Interviewer: A lone tryptophan sits among the strand residues of this site on a DUF1653 domain-containing protein. The target's sequence is: MIKPGKYVHFKGKEYEVIGIAKHSETLEEMVVYRQLYGAQEYWVRPVSMWDEEVNRDGYCGPRFRKIEE

The starting design, a 92-residue minibinder, is: GLSVEEKLGPYMEEVRKKLRELAKRGPDSQESVRELFRFQLKVIKEASKKFSYEDIIEAFAILEKDAKKVSPRMGRITRIMRGYAKQQAAED

A model of the two together, with the target as the first chain:
Amino acid sequence: MIKPGKYVHFKGKEYEVIGIAKHSETLEEMVVYRQLYGAQEYWVRPVSMWDEEVNRDGYCGPRFRKIEE
Amino acid sequence: GLSVEEKLGPYMEEVRKKLRELAKRGPDSQESVRELFRFQLKVIKEASKKFSYEDIIEAFAILEKDAKKVSPRMGRITRIMRGYAKQQAAED
Repeated sequence: MIKPGKYVHFKGKEYEVIGIAKHSETLEEMVVYRQLYGAQEYWVRPVSMWDEEVNRDGYCGPRFRKIEE
Repeated sequence: GLSVEEKLGPYMEEVRKKLRELAKRGPDSQESVRELFRFQLKVIKEASKKFSYEDIIEAFAILEKDAKKVSPRMGRITRIMRGYAKQQAAED
């Protein structure tokens, strides 16, 4: 389960997960998040595209990793 | 270099086959919409293991045109899916 809080993208940029919403047409669960850099815009994406594993450029692990404490 | 059709052809054909199936079963039902959305997520997940999201975006631009021929709703779902791939690419 994706929990609200701060996450780091595998390329180093940071984001805040606000919560989970349902897409009104597809009923798919969507992660609601915002950038913690630049314009700090709010975005959504399907849960499956948030919690995916990445194997790229010498990195193997989660696309977004929750930052604790 | 290889075109997106040459790189991603098998993945694109999987989506086209699903579109043809849904066209026969009634593409505007909520069941068909949910089925296409979930199927396209599965295809993107598999393709992203081998190909960049930039390549996937290009493939889905072509697939959006194919989906529009089936119904406006199928086209819209495919456009939305391409949008999520664009977000992935912009953040990468």

How do they meet?

Designer: That tryptophan, Trp43, lies against the binder's fourth helix, which also covers target Arg45, Pro46 and Met49. The binder's second helix runs past target Glu25 through Glu28. All structures and outcomes here are computed predictions, not laboratory measurements.

Interviewer: The first trial changes the binder by Ser48Arg+Ala85Val. Is that positive, negative or null for predicted affinity?

Designer: Positive, most likely, and both substitutions carry forward. On the second helix, Ser48 grazes target Glu52, whereas Arg48 sits near the similarly charged target Arg56. Position 85 only brushes target Met49 either way. Neither explains the gain, though binder Val33 and Phe37 pick up contacts with target Thr26 and Pro46, respectively.

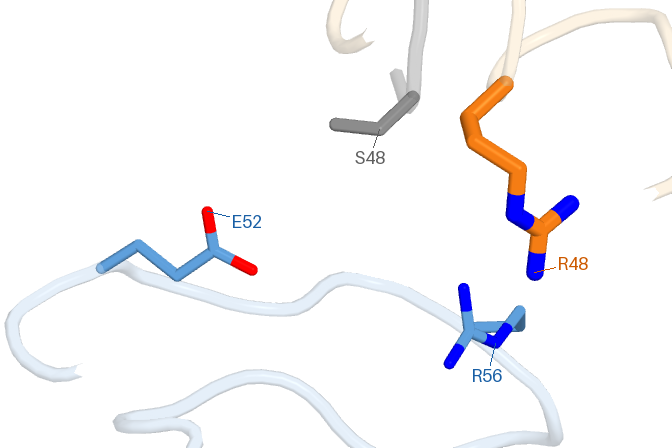
Ser48Arg with target Glu52 and Arg56, showing the old side chain in gray, the new in orange and target residues in blue. In every panel, a dashed line is a polar contact in that particular model; the discussion ignores those that don't recur across predictions.

Interviewer: Gain, loss or no change from Leu41Val+Glu91Arg?

Designer: A large predicted loss. Beforehand, binder Leu41 rests on target Met49, while Glu91, on the fourth helix, meets target Tyr15, hydrogen-bonds to Tyr33 and forms a salt bridge with Arg45. The variant cannot be placed reliably. Repulsion from Arg45 is plausible, but the shorter valine may contribute.

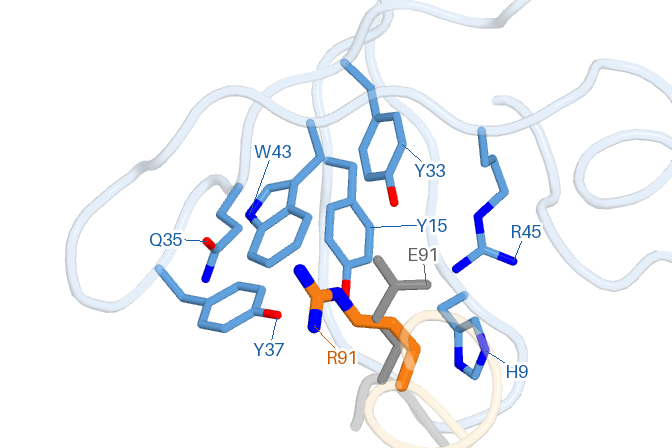
Glu91Arg with target Tyr15, Tyr33 and Arg45.

Interviewer: Compared with the best design so far, does Val43Ile+Tyr84Phe improve binding?

Designer: Yes, predicted binding improves greatly, and both are kept. Binder position 43 has no stable target contact either way. On the fourth helix, Phe84 retains tyrosine's contacts with target Met30, Arg45, Pro46 and Met49, and adds Val44. Shedding the hydroxyl may suit this largely nonpolar patch, although the pair shares the credit.

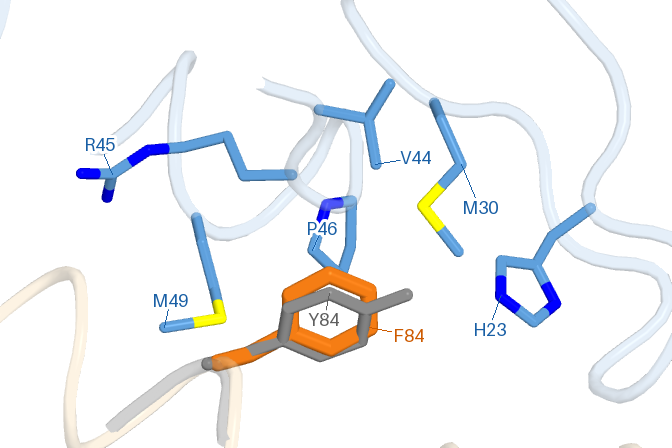
Tyr84Phe with target Met30, Val44, Arg45, Pro46 and Met49.

Interviewer: How does Arg34Asn+Glu91Ile rate for affinity?

Designer: Strongly negative, by the prediction. On the second helix, Arg34 lies against target Leu27 and near Lys22; Asn34 instead hydrogen-bonds to target Glu28. Ile91 touches target His9 and Phe64 but gives up glutamate's bonds to Tyr33 and Arg45. Nonpolar contact may be poor compensation for those.

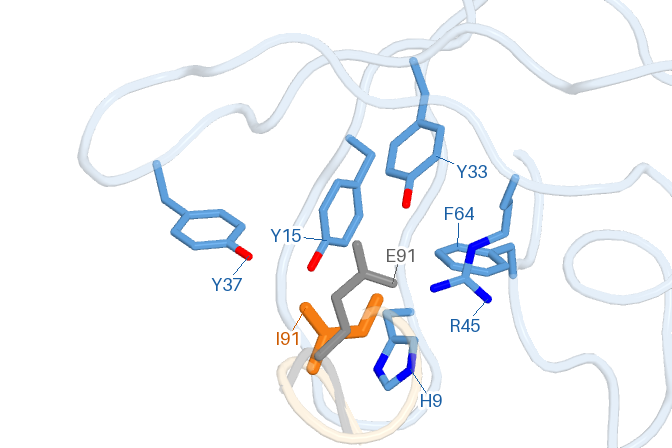
Glu91Ile with target His9, Tyr33, Arg45 and Phe64.

Interviewer: Is Ile44Asn a gain, a loss or neither?

Designer: A predicted gain, and it stays. This second-helix position goes from no consistent contact to grazing target Met49, so the benefit may be indirect. Binder Leu41 now reaches target Pro46, and binder Gln87 hydrogen-bonds to target Tyr33 and the Val44 backbone, though binder Glu91 leaves target Tyr15.

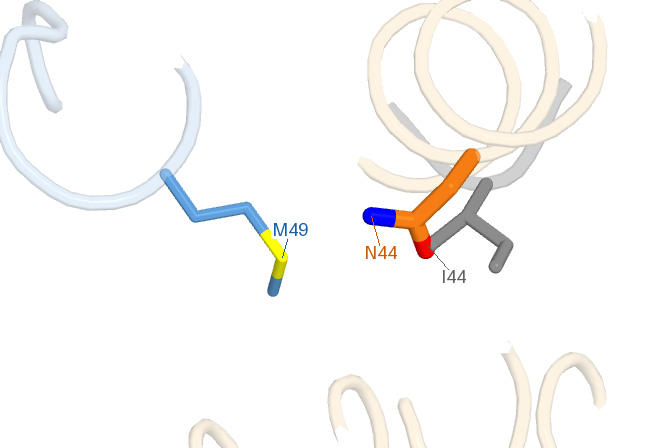
Ile44Asn with target Met49.

Interviewer: Does Gln30Trp+Glu91Tyr bind better than the best design so far?

Designer: No, predicted binding declines sharply. Trp30, on the second helix, keeps glutamine's contact with target Leu27 and adds Glu25. Tyr91 leans on target Trp43, abandoning Tyr33 and Arg45. A neutral ring cannot replace the salt bridge, which may be the main cost.

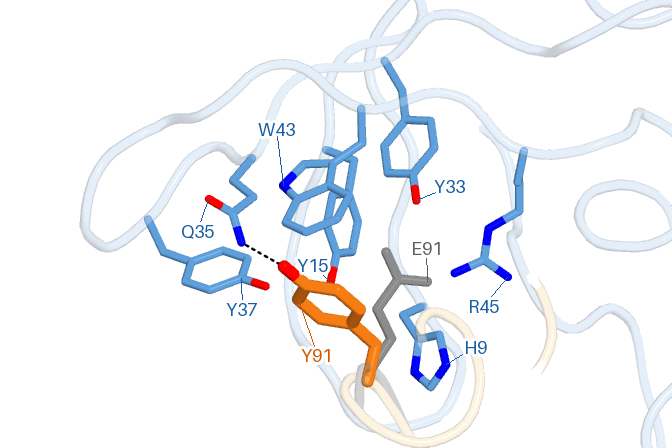
Glu91Tyr with target Tyr33, Trp43 and Arg45.

Interviewer: Rate Arg34Glu+Phe84Leu: positive, negative or null?

Designer: Strongly negative for expected affinity. Glu34 still touches target Leu27 and removes the like-charge pairing with Lys22, which ought to help. Leu84, however, holds only target Arg45, Pro46 and Met49, losing Met30 and Val44. I suspect leucine underfills the space the ring occupies.

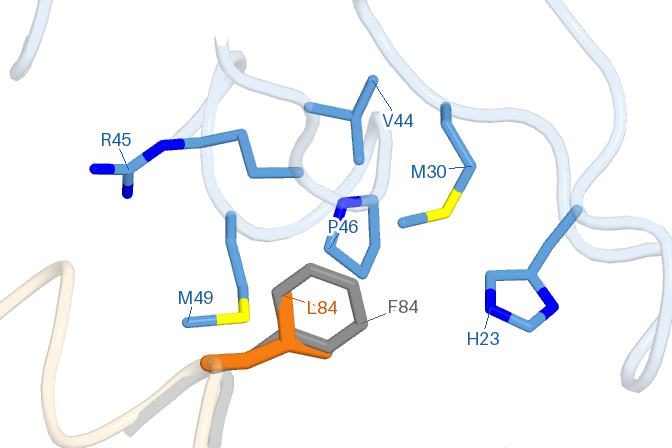
Phe84Leu with target Met30, Val44, Arg45, Pro46 and Met49.

Interviewer: Gain, loss or no change from Asn44Phe+Phe84Tyr?

Designer: A large computed loss. Phe44 merely skims target Met49, as asparagine does, and Tyr84 keeps all of phenylalanine's partners, so direct contacts explain little. Binder Leu41 does lose target Pro46. Both positions figure in earlier gains, and either substitution could be responsible.

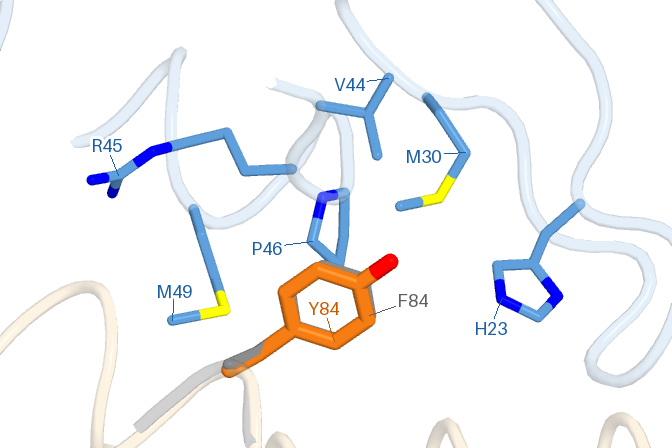
Phe84Tyr with target Met30, Val44, Arg45, Pro46 and Met49.

Interviewer: Does Phe37Tyr+Phe84Tyr improve on the best design so far?

Designer: No, modelled binding falls steeply. On the second helix, Tyr37 keeps target Thr26 and Glu28 but loses Pro46. Tyr84 loses target Val44 and Arg45. Each ring gains a hydroxyl, which is costly to bury without a partner and may push it out of position.

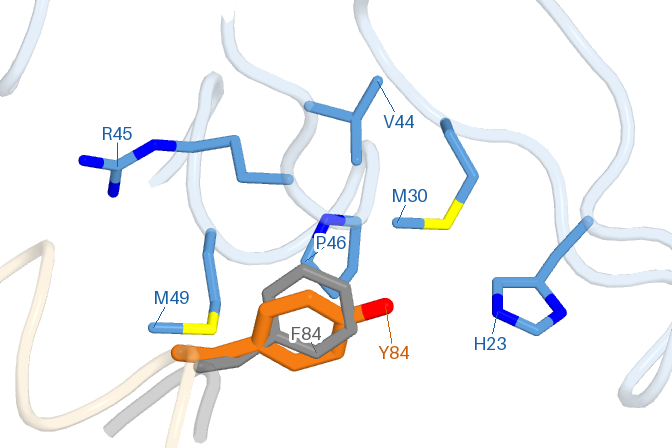
Phe84Tyr with target His23, Met30, Val44, Arg45, Pro46 and Met49.

Interviewer: Is Arg48Leu+Phe84Glu positive, negative or null?

Designer: Very negative for predicted affinity. Leu48 removes a positive charge near target Arg56 and hydrogen-bonds to it through the backbone. Glu84 retains only target Pro46 and Met49, and binder Gln88 loses its bond to target Arg45. Placing a charge on the nonpolar patch probably outweighs any relief at position 48.

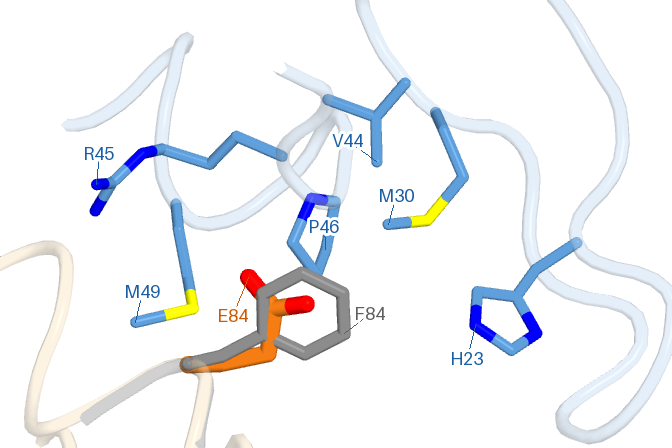
Phe84Glu with target Met30, Val44, Arg45, Pro46 and Met49.

Interviewer: And Val33Lys+Phe37Leu: gain, loss or no change?

Designer: A large predicted loss. Binder Val33 nestles against target Thr26 and Leu27, and lysine trades those for a salt bridge with target Glu25. Leu37 keeps target Thr26 and Glu28 but falls short of Pro46. The new charge pair apparently cannot make up for the second helix's lost packing.

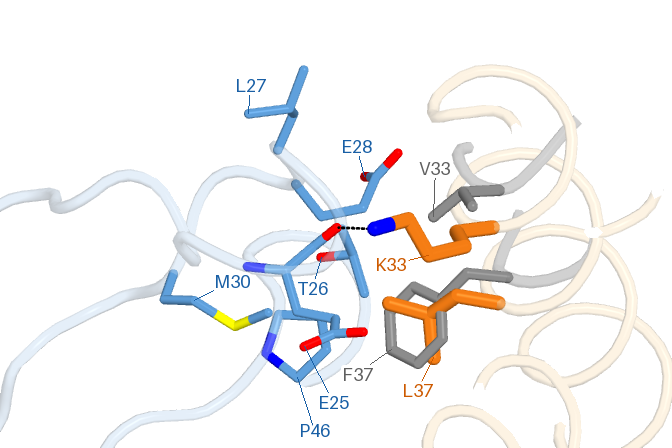
Val33Lys+Phe37Leu with target Glu25, Thr26, Leu27, Glu28 and Pro46.

Interviewer: Against the best design so far, is binding improved by Arg76Asn+Gln88Asn?

Designer: No, it is expected to decline. Both fourth-helix side chains shorten. Asn76 loses the salt bridge to target Glu25. Asn88 still hydrogen-bonds to target Arg45 but no longer reaches Arg63 or Met49. Either loss could account for the result.

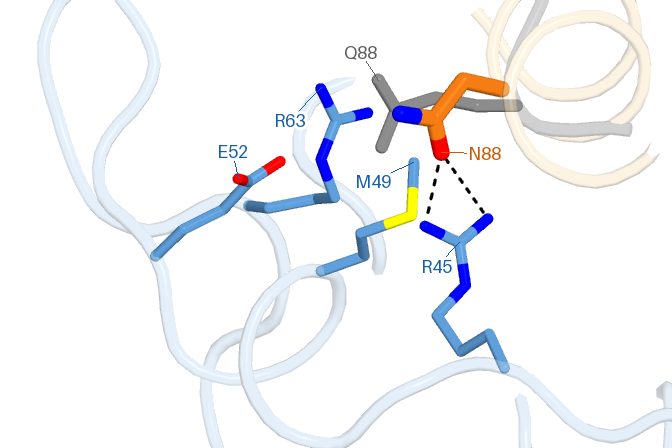
Gln88Asn with target Arg45, Met49, Glu52 and Arg63.

Interviewer: How would you rate Gln87Ile for predicted affinity?

Designer: Negative, most likely. Isoleucine preserves this fourth-helix contact with target Trp43, but its side chain cannot hydrogen-bond to Tyr33 or the Val44 backbone. Neighbouring binder Gln88 also exchanges its bonds to target Arg45 and Arg63 for one to Glu52. Even beside a tryptophan, glutamine's polar tip seems to matter.

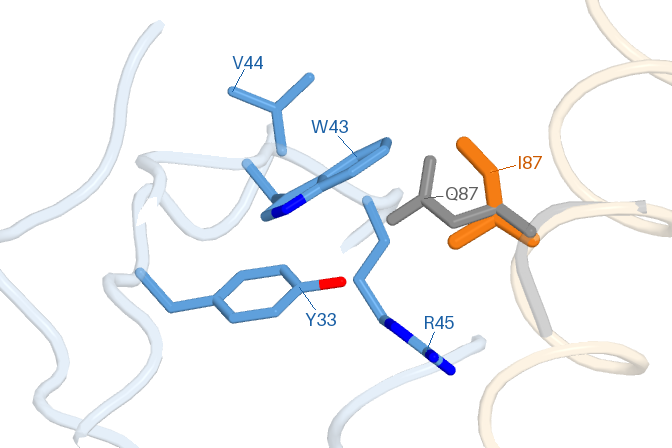
Gln87Ile with target Tyr33, Trp43, Val44 and Arg45.

Interviewer: Gain, loss or no change from Asp92Gln?

Designer: A predicted loss. Asp92, the binder's terminal residue, forms salt bridges with target Arg56 and Arg63 and contacts His9, Phe10 and Lys11. Gln92 makes backbone hydrogen bonds to target His9 and Arg63 and touches Lys11, but both bridges disappear. That suggests the arginines favor an acidic side chain.

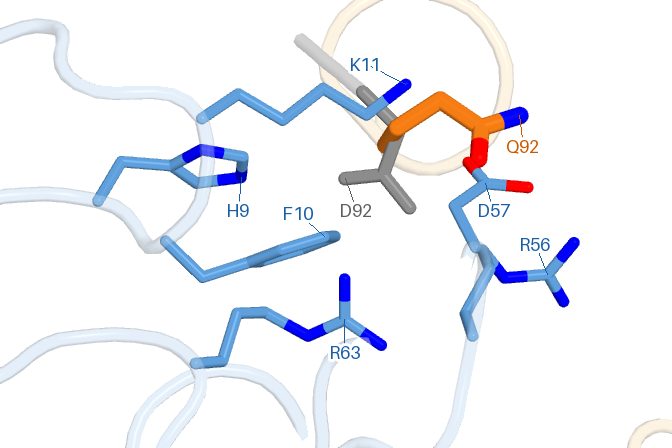
Asp92Gln with target His9, Phe10, Lys11, Arg56 and Arg63.

Interviewer: Does Gln30Ile improve binding over the best design so far?

Designer: No, predicted binding is on a par, so glutamine stays. Both side chains rest against target Leu27, although binder Val33 loses its own contact there. The amide at position 30 appears dispensable.

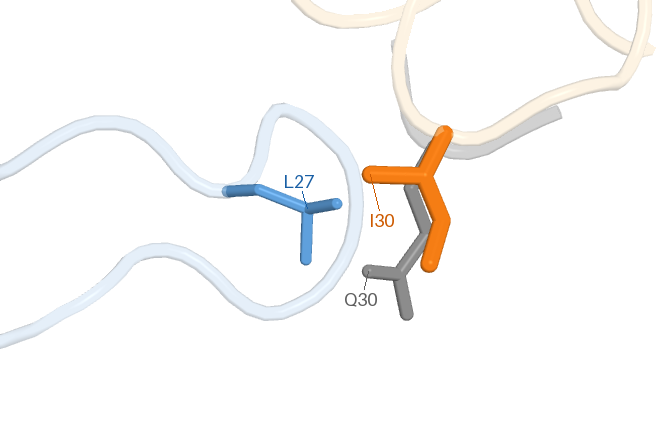
Gln30Ile with target Leu27.

Interviewer: Positive, negative or null for Arg38Tyr?

Designer: Negative for computed affinity. Arg38, on the second helix, lies along target Glu28 and forms a salt bridge with it, whereas tyrosine hardly reaches it. With no other substitution involved, the lost pairing is the likeliest cause.

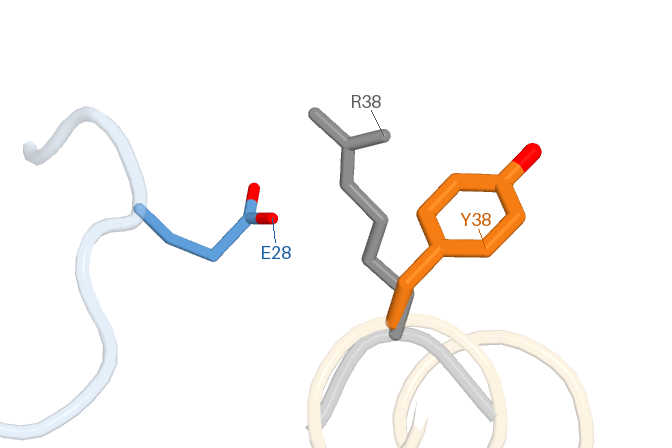
Arg38Tyr with target Glu28.

Interviewer: Does Ile77Val+Asp92Val bring a gain, a loss or no change?

Designer: A loss, as modelled. On the fourth helix, Ile77 sits against target Thr26, while the smaller valine only grazes Glu25. Val92 touches target Lys13 in place of aspartate's partners, including both arginines. That fits the Asp92Gln result, though position 77 may contribute.

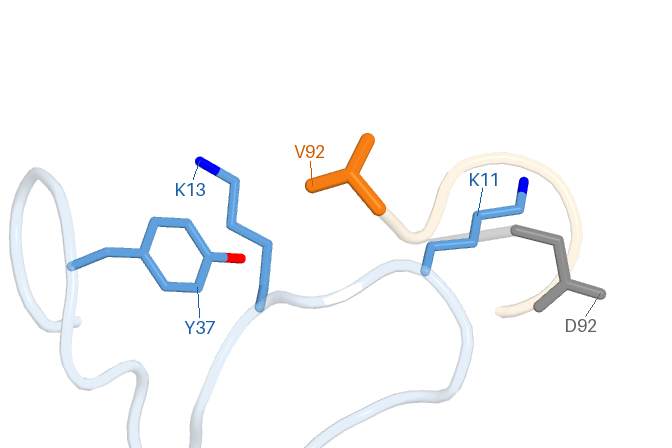
Asp92Val with target Lys11, Lys13 and Tyr37, the old binder laid onto the new pose.

Interviewer: Which design is best overall?

Designer: The one carrying Val43Ile+Ile44Asn+Ser48Arg+Tyr84Phe+Ala85Val, which is predicted to bind far better than the start, with a confidently modelled interface. Its sequence is: GLSVEEKLGPYMEEVRKKLRELAKRGPDSQESVRELFRFQLKINKEARKKFSYEDIIEAFAILEKDAKKVSPRMGRITRIMRGFVKQQAAED

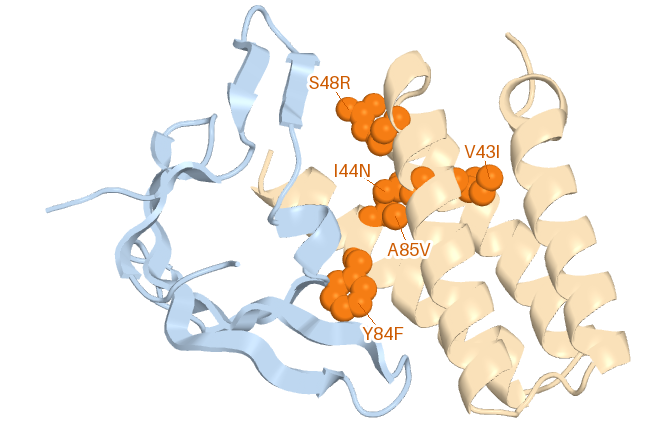
The final complex, with the target pale blue, the binder pale orange and side chains that differ from the start as orange spheres.

Interviewer: What does this target want from a binder?

Designer: The predictions favor a nonpolar centre. Binder Phe84 covers target Met30, Val44, Arg45, Pro46 and Met49, while binder Val33, Phe37 and Leu41 extend the packing from target Thr26 and Leu27 across to Met49. Asparagine is preferred to isoleucine at binder position 44, perhaps indirectly.

Around that centre, they favor complementary charges: binder Arg38 for target Glu28, Asp92 for target Arg56 and Arg63, and probably Glu91 for target Arg45 and Arg76 for target Glu25. Glutamine supplies useful hydrogen bonds at binder position 87, and probably at 88.

They disfavor removing those charges or hydrogen bonds, shrinking either phenylalanine or adding a hydroxyl to it, and putting a charge at binder position 33 or 84. The evidence is cleanest at positions 38, 44, 87 and 92, where single substitutions isolate the effect; the other preferences are inferred from pairs.